User: The target is a MarR family transcriptional regulator, or one domain of it, and the binder is a nanobody.

Target sequence: MADVDADYWTMADIAEHLGIKLRSVHTYRTRGDLPPEDHMIGRTPVWRPATITSWKRPGQGAGGGRPRKDASET

Starting nanobody: QVQLQESGGGLVQAGGSLRLSCAASGNISGIKIDGWYRQAPGKERELVASIIDPDITRYADSVKGRFTISRDNAKNTVYLQMNSLKPEDTAVYYCAAKRFTGRSIRFLSGNDGDYWGQGTQVTVSS

Predicted starting complex, target first:
Amino acid sequence: MADVDADYWTMADIAEHLGIKLRSVHTYRTRGDLPPEDHMIGRTPVWRPATITSWKRPGQGAGGGRPRKDASET
Amino acid sequence: QVQLQESGGGLVQAGGSLRLSCAASGNISGIKIDGWYRQAPGKERELVASIIDPDITRYADSVKGRFTISRDNAKNTVYLQMNSLKPEDTAVYYCAAKRFTGRSIRFLSGNDGDYWGQGTQVTVSS
Repeated sequence: MADVDADYWTMADIAEHLGIKLRSVHTYRTRGDLPPEDHMIGRTPVWRPATITSWKRPGQGAGGGRPRKDASET
Repeated sequence: QVQLQESGGGLVQAGGSLRLSCAASGNISGIKIDGWYRQAPGKERELVASIIDPDITRYADSVKGRFTISRDNAKNTVYLQMNSLKPEDTAVYYCAAKRFTGRSIRFLSGNDGDYWGQGTQVTVSS
């Protein structure tokens, strides 16, 4: 599970936290749905965990959910 | 292997300034998390400042406003600028470093560096 005590998460940490594929996190970012990164470390965007844990994924709520079961990522 | 070498320590009067340097050599690719610790006689080693490359910084409360950590990537060197020095700043100062692995990132804390220098003495007289 993603380390909630970390200072920053990468997209791989977000994927682990949400239980989704890394590609799905990239898709959220490409669409502009992911919160803006808090910093860049080199070319790697990073977020404070609280930025992600307070974020409401698109489609949560009335009928729009997008969580996928992905056996290749278990 | 990574080698860290501190320099710039010495004797200084209270109110004075020093700049410590920590030069890194060896397999330094991916070293993105650095810090300065200090240990006074009879005390536990404590974190003074940490930097996540390029400029994300955190300081111990006792040094905020007086000390500045910075990193020069062209020289693979981390600095600690120490201003308004006080006798309680007297200690051996150590630099430490850790690799960024593409996962969860922390400022250094406790004694959690992967690599350590041998230390440099800073003595502040009244």

What is the site like?

Advisor: It has an acidic stretch, target D3, D5, D7 and D13, beside a less polar patch around target Y8, T10, H39, I41 and T44. The nanobody meets it with CDR2 and CDR3. Numbering is sequential along each chain, not by an antibody scheme. All structures and outcomes here come from computation, not experiment.

User: What does I105V/F107Y/N111D do in CDR3? I105 pairs its backbone with target D7 and Y8 and packs on Y8 and I41. F107 contacts target D7, and N111 has no lasting contact.

Advisor: Computed binding is about unchanged, so the starting design stays. V105 keeps the backbone pairing but stops packing on target Y8, Y107 behaves like phenylalanine, and D111 remains uninvolved. These conservative swaps probably leave the essential contacts intact.

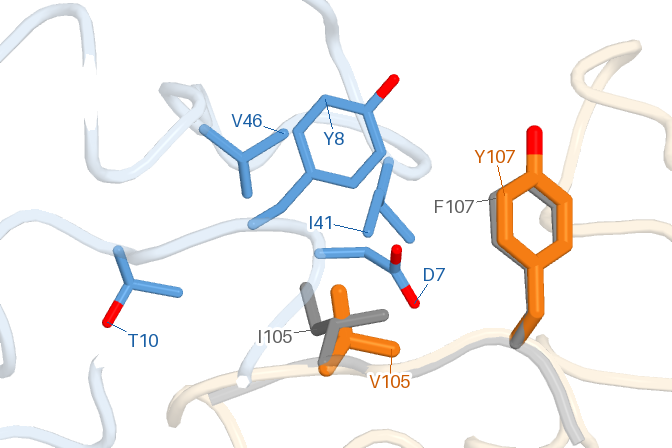
I105V/F107Y near target D7, Y8 and I41, with old side chains gray, new ones orange and target residues blue. Only one of the repeated predictions is pictured each time, with dashes for its possible hydrogen bonds; the description keeps to bonds found in a majority of the models.

User: What about D53Y/I56M in CDR2? D53 grazes target I41, and I56 rests on target Y8 and H39.

Advisor: The pair is predicted to boost binding and becomes the best design so far. M56 adds target I41 to its contacts, while Y53 only grazes it. Flexible methionine may fit the patch better, and removing an aspartate may suit an acidic target, but the effects cannot be separated.

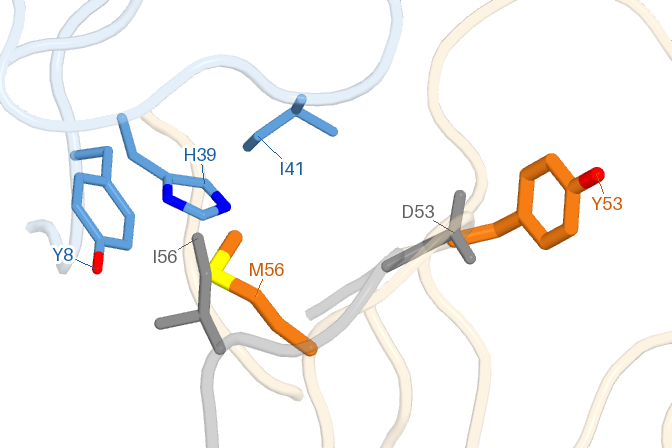
D53Y/I56M beside target Y8, H39 and I41.

User: And Y53F/G102R/R103K/F107Y? Y53 brushes target I41, and R103 touches target A12 and forms a salt bridge with E16. The backbones of G102 and F107 hydrogen-bond to target T10 and D7.

Advisor: Predicted affinity is far lower, and no reliable binding pose emerges. G102R is the most drastic change, since arginine may not fit where glycine brings the backbone close to the target, but it is not tested alone.

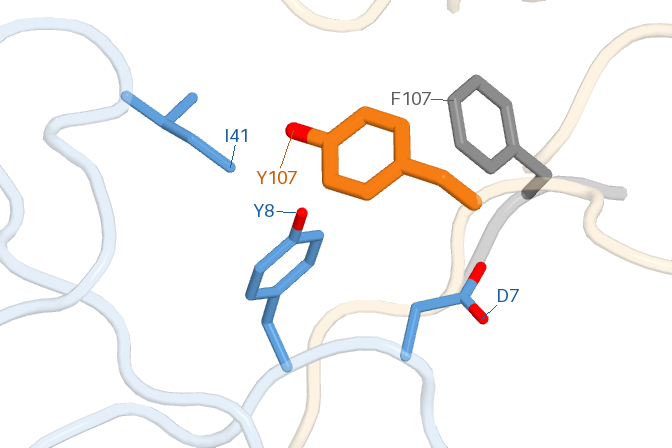
F107Y with target D7, Y8 and I41.

User: How does I52L/Y53V/R106S/F107Y fare? I52 packs on target I41, which Y53 skims. R106 forms a salt bridge with target D3, and F107 bonds to target D7.

Advisor: Computed binding goes down. L52 shifts to target Y8, V53 makes only glancing contact, and Y107 adds packing on target D7. S106 hydrogen-bonds to that aspartate's backbone but gives up the salt bridge. Losing a positive charge beside the acidic stretch may contribute.

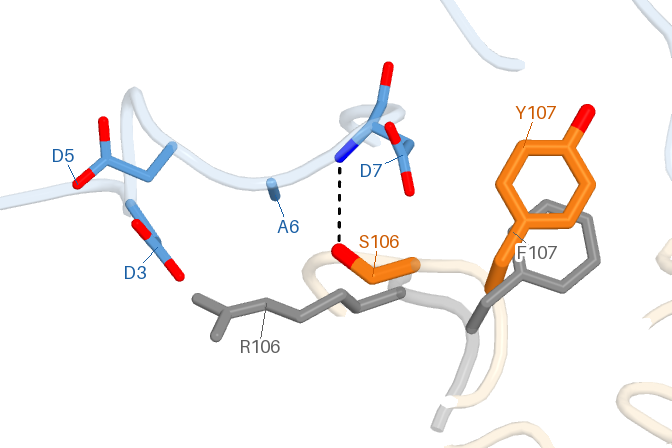
R106S/F107Y near target D3, D5, A6 and D7.

User: Consider P54R/R103L/S104Y/F107A. P54 lies against target I41 and G42, R103 meets target A12 and E16, S104 hydrogen-bonds to target D13, and F107 to target D7.

Advisor: The calculation strongly disfavors it and cannot place the nanobody with confidence. A salt bridge partner, a small hydrogen-bonding side chain and an aromatic ring all go at once, so the cause is unclear.

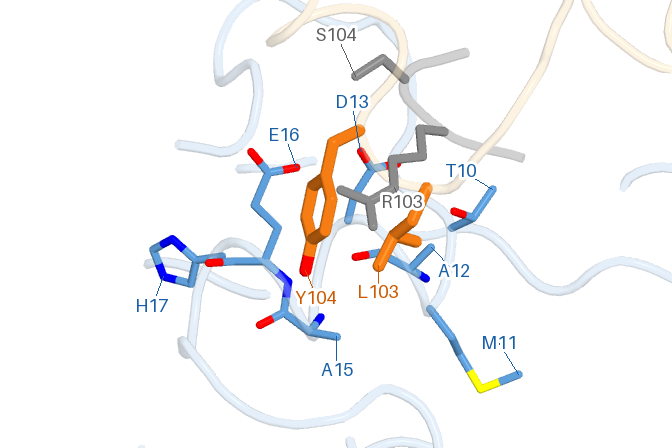
R103L/S104Y overlaid on the earlier design's pose, near target A12, D13 and E16.

User: What happens with R58K/F107I? R58 forms a salt bridge with target D7, which the F107 backbone also bonds to.

Advisor: This variant is predicted to diminish binding. I107 keeps the backbone bond, but K58 has no stable contact, and M56 slips off target I41. Lysine retains the charge, yet it may lack the reach and forked hydrogen bonding that let arginine hold target D7.

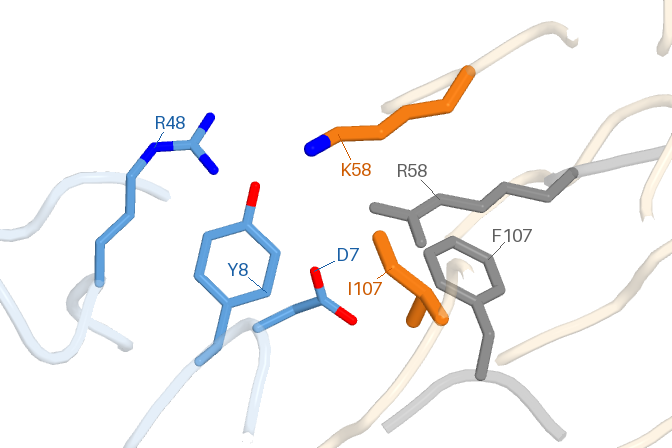
R58K/F107I with target D7, Y8 and R48.

User: And R103I/I105V? R103 contacts target A12 and E16. I105 pairs with the target backbone and packs on target Y8, T10 and I41.

Advisor: Computed binding drops sharply, leaving no trustworthy pose. V105 was tolerated earlier, which points toward R103I or the combination. The loop may be unable to spare both a salt bridge and some packing in this background.

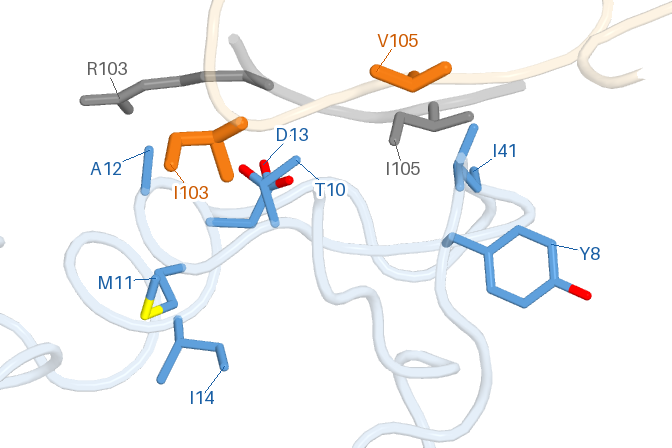
R103I/I105V overlaid on the earlier design's pose, near target Y8, A12, D13 and I41.

User: What of I105V/R106K/F107Y? I105 and F107 make the same contacts as before, and R106 pairs with target D3.

Advisor: Predicted affinity is higher, making this the best design so far. V105 keeps the backbone pairing and target Y8, K106 trades the salt bridge for packing on target D5 and A6, and Y107 packs on target D7. Binder I52 and Y53 also pick up target Y8 and G42, respectively. The loops may seat better, though no single mutation can be credited.

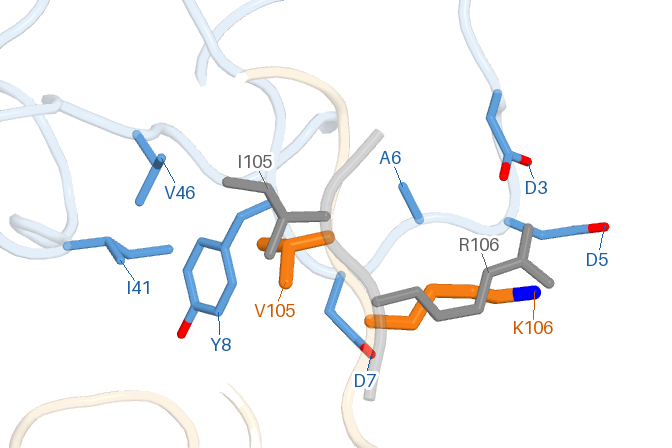
I105V/R106K near target D3, D5, A6, D7 and Y8.

User: How about D34S/P54V? D34 in CDR1 has no steady contact, and P54 now touches target H39.

Advisor: Computed binding goes up, and both mutations are carried forward. Neither new residue holds a contact, so the interface does not explain the gain. Less negative charge or a more adaptable CDR2 might help.

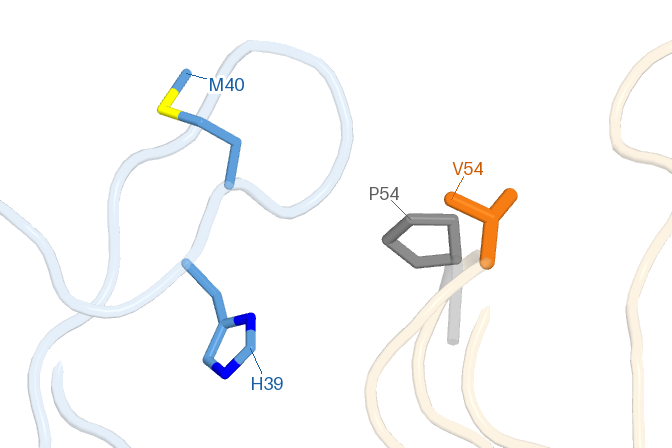
P54V near target H39 and M40.

User: What does Y53G/F100Y/V105F/K106R do? Y53 packs on target I41 and G42, F100 on target T10, I41 and T44, V105 on target Y8, and K106 on target D5 and A6.

Advisor: The calculation disfavors it. G53 loses contact, Y100 only brushes target T10, and binder G102 loses its bond to that threonine. F105 reaches target T10, I41 and V46, and R106 regains target D3, but these do not compensate. The larger residue at 105 may crowd the ring at 100.

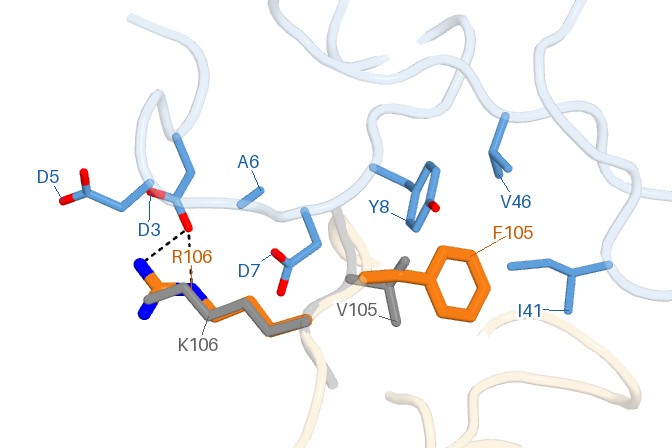
V105F/K106R with target D3, D7, Y8, I41 and V46.

User: And R103Y/S104F/K106R? R103 forms salt bridges with target D13 and E16, the S104 backbone bonds to target D13, and K106 lies on target D5 and A6.

Advisor: Predicted affinity is lower. Y103 keeps only packing on target A12, while R106 hydrogen-bonds to the backbone of target D5. F104 spreads over target D3, A6, W9, D13 and E16. More contact need not help, perhaps because a nonpolar ring shields acidic groups from water without bonding to them.

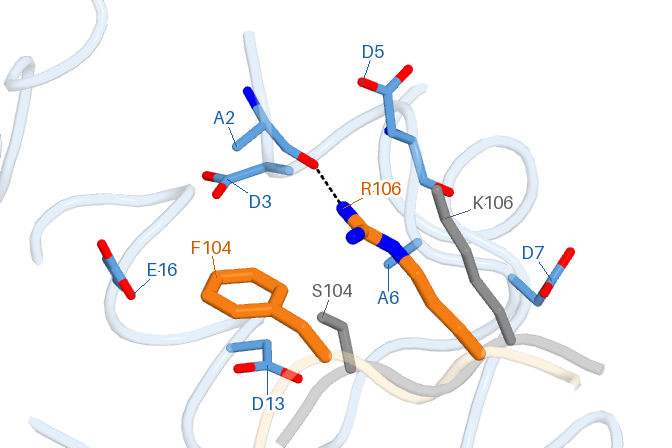
S104F/K106R near target D3, A6, D13 and E16.

User: Consider K32R/I52E/F100I. All three old residues touch target I41, with I52 also on target Y8 and F100 on target T10 and T44.

Advisor: It is predicted to diminish binding greatly, with no dependable pose. Glutamate would put a charge against a nonpolar patch, and isoleucine lacks phenylalanine's broad face. Either could be responsible.

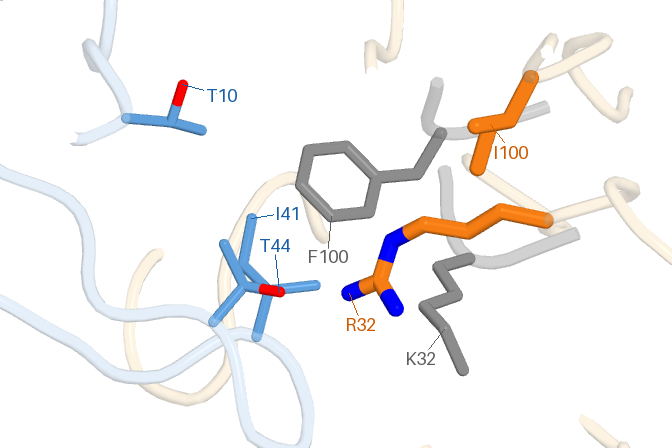
K32R/F100I overlaid on the earlier design's pose, beside target T10, I41 and T44.

User: What about I52S/S104N? I52 packs on target Y8 and I41, and S104 bonds through its backbone to target D13.

Advisor: Computed binding falls steeply, and the complex is not confidently modelled. As with glutamate, a polar residue at 52 probably removes useful hydrophobic packing, though N104 may share the blame.

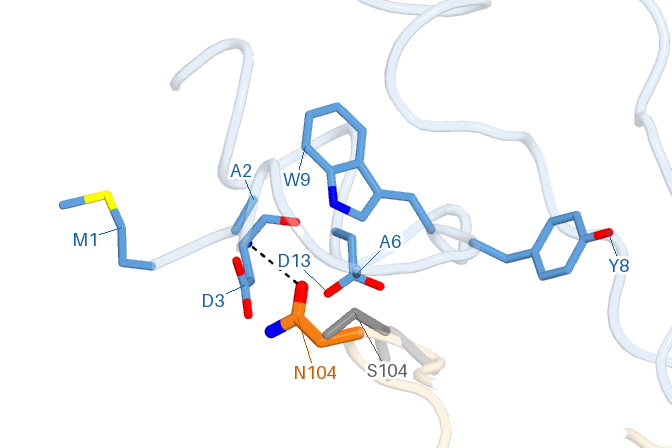
S104N near target D3, A6, W9 and D13.

User: How does G30N/I31L/R103I/S109R fare? R103 touches target A12 and pairs with D13 and E16. The other three have no persistent contact.

Advisor: The calculation favors it, and it becomes the best design so far. R109 forms a salt bridge with target D7 and a hydrogen bond to the backbone of target D5. I103 packs on target D13, binder S104 gains a hydrogen bond to target D3, and N30 and L31 stay uninvolved. R103I was part of a large predicted loss earlier, so context matters. Here the new arginine may offset the lost one.

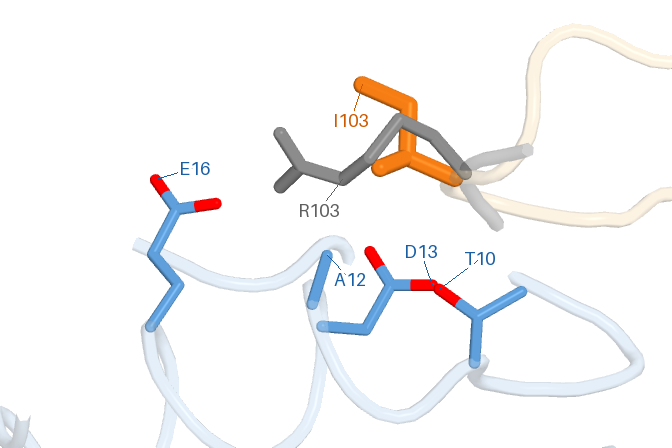
R103I with target T10, A12, D13 and E16.

User: And M56A/I103L? M56 covers target Y8, H39 and I41, and I103 rests on target D13.

Advisor: Computed binding goes down. A56 no longer reaches target I41, L103 only skims the target, and binder S104 loses its bond to target D3. Binder D55 gains a hydrogen bond to target H39, but the looser packing probably outweighs it.

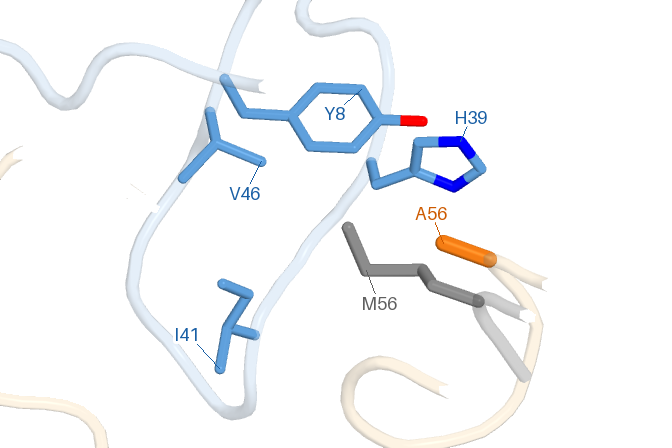
M56A beside target Y8, H39, I41 and V46.

User: What happens with F100W/I103F/Y107L? F100 packs on target T10, I41 and T44, I103 on target D13, and Y107 on target D7 and Y8.

Advisor: Predicted affinity is much lower. W100 loses target T10, as does the backbone of binder G102. F103 makes only glancing contact, and L107 loses target Y8. The bulkier rings may push CDR3 out of position.

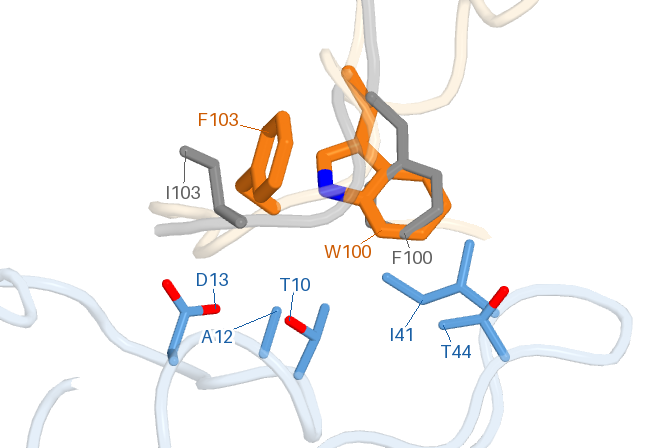
F100W/I103F near target T10, D13, I41 and T44.

User: What about F100M/Y107L, which replaces the ring on target T10, I41 and T44 and the one on target D7 and Y8?

Advisor: The calculation heavily disfavors it and finds no convincing pose. Flat rings probably support the interface better than flexible chains here. Y107L is shared with the previous variant, so position 100 cannot take all the blame.

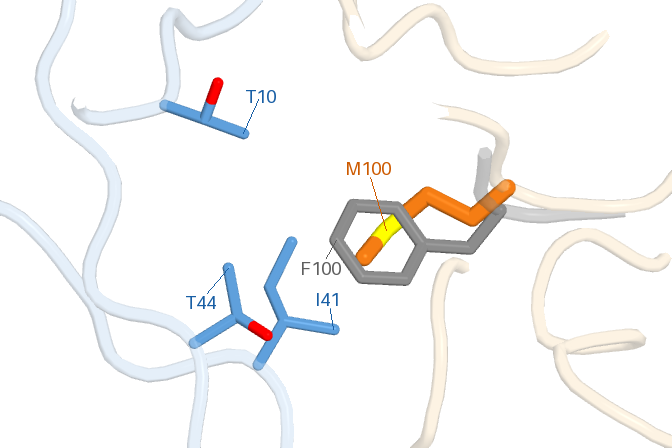
F100M beside target T10, I41 and T44.

User: And Y53P/G102L/R109H? Y53 packs on target I41 and G42, G102 bonds to target T10, and R109 holds target D5 and D7.

Advisor: It is predicted to diminish binding severely, and the pose is uncertain. Proline restricts the backbone, leucine adds bulk where there was none, and histidine is shorter than arginine and mostly uncharged. Any of these could matter.

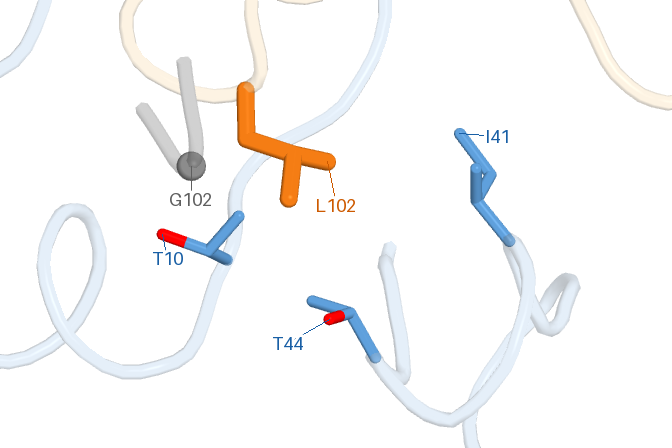
G102L near target T10, I41 and T44.

User: Which design comes out best overall?

Advisor: The one carrying G30N/I31L/D34S/D53Y/P54V/I56M/R103I/I105V/R106K/F107Y/S109R. Its predicted affinity is far higher than the starting design's, with moderate confidence in the modelled interface.

Final sequence: QVQLQESGGGLVQAGGSLRLSCAASGNISNLKISGWYRQAPGKERELVASIIYVDMTRYADSVKGRFTISRDNAKNTVYLQMNSLKPEDTAVYYCAAKRFTGISVKYLRGNDGDYWGQGTQVTVSS

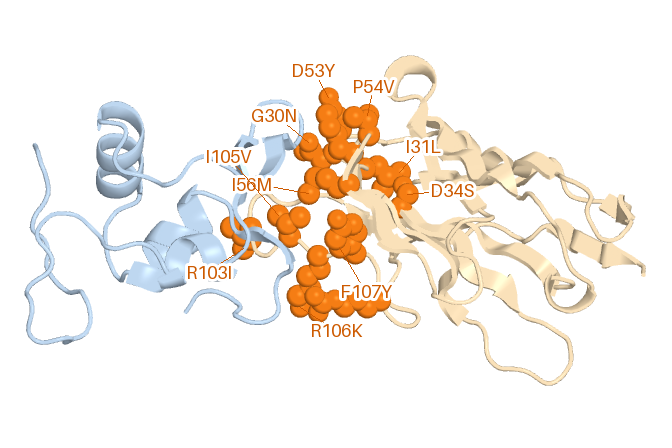
The final complex, with the target pale blue, the binder pale orange and side chains that differ from the start as orange spheres.

User: What does this target want from a binder?

Advisor: The predictions favor hydrophobic cover for the patch around target Y8 and I41, supplied by binder I52, Y53, M56 and F100. They also favor a CDR3 that lies close along the target, with backbone hydrogen bonds from G102 to target T10, S104 to D13, V105 to D7 and Y8, and Y107 to D7. Small residues suit 102 and 104, valine or isoleucine suits 105, and an aromatic ring suits 107.

The acidic stretch calls for well-placed positive charge. In the final model, binder R58 and R109 pair with target D7, and K106 with target D3. Position 103 can do without its charge in some backgrounds.

The calculation disfavors variants that put a polar residue at 52, shorten 56, replace R58 or F100, or add bulk at 102 or 104. Every variant combines mutations, so these preferences are inferences from patterns, and whether any design really binds is unknown.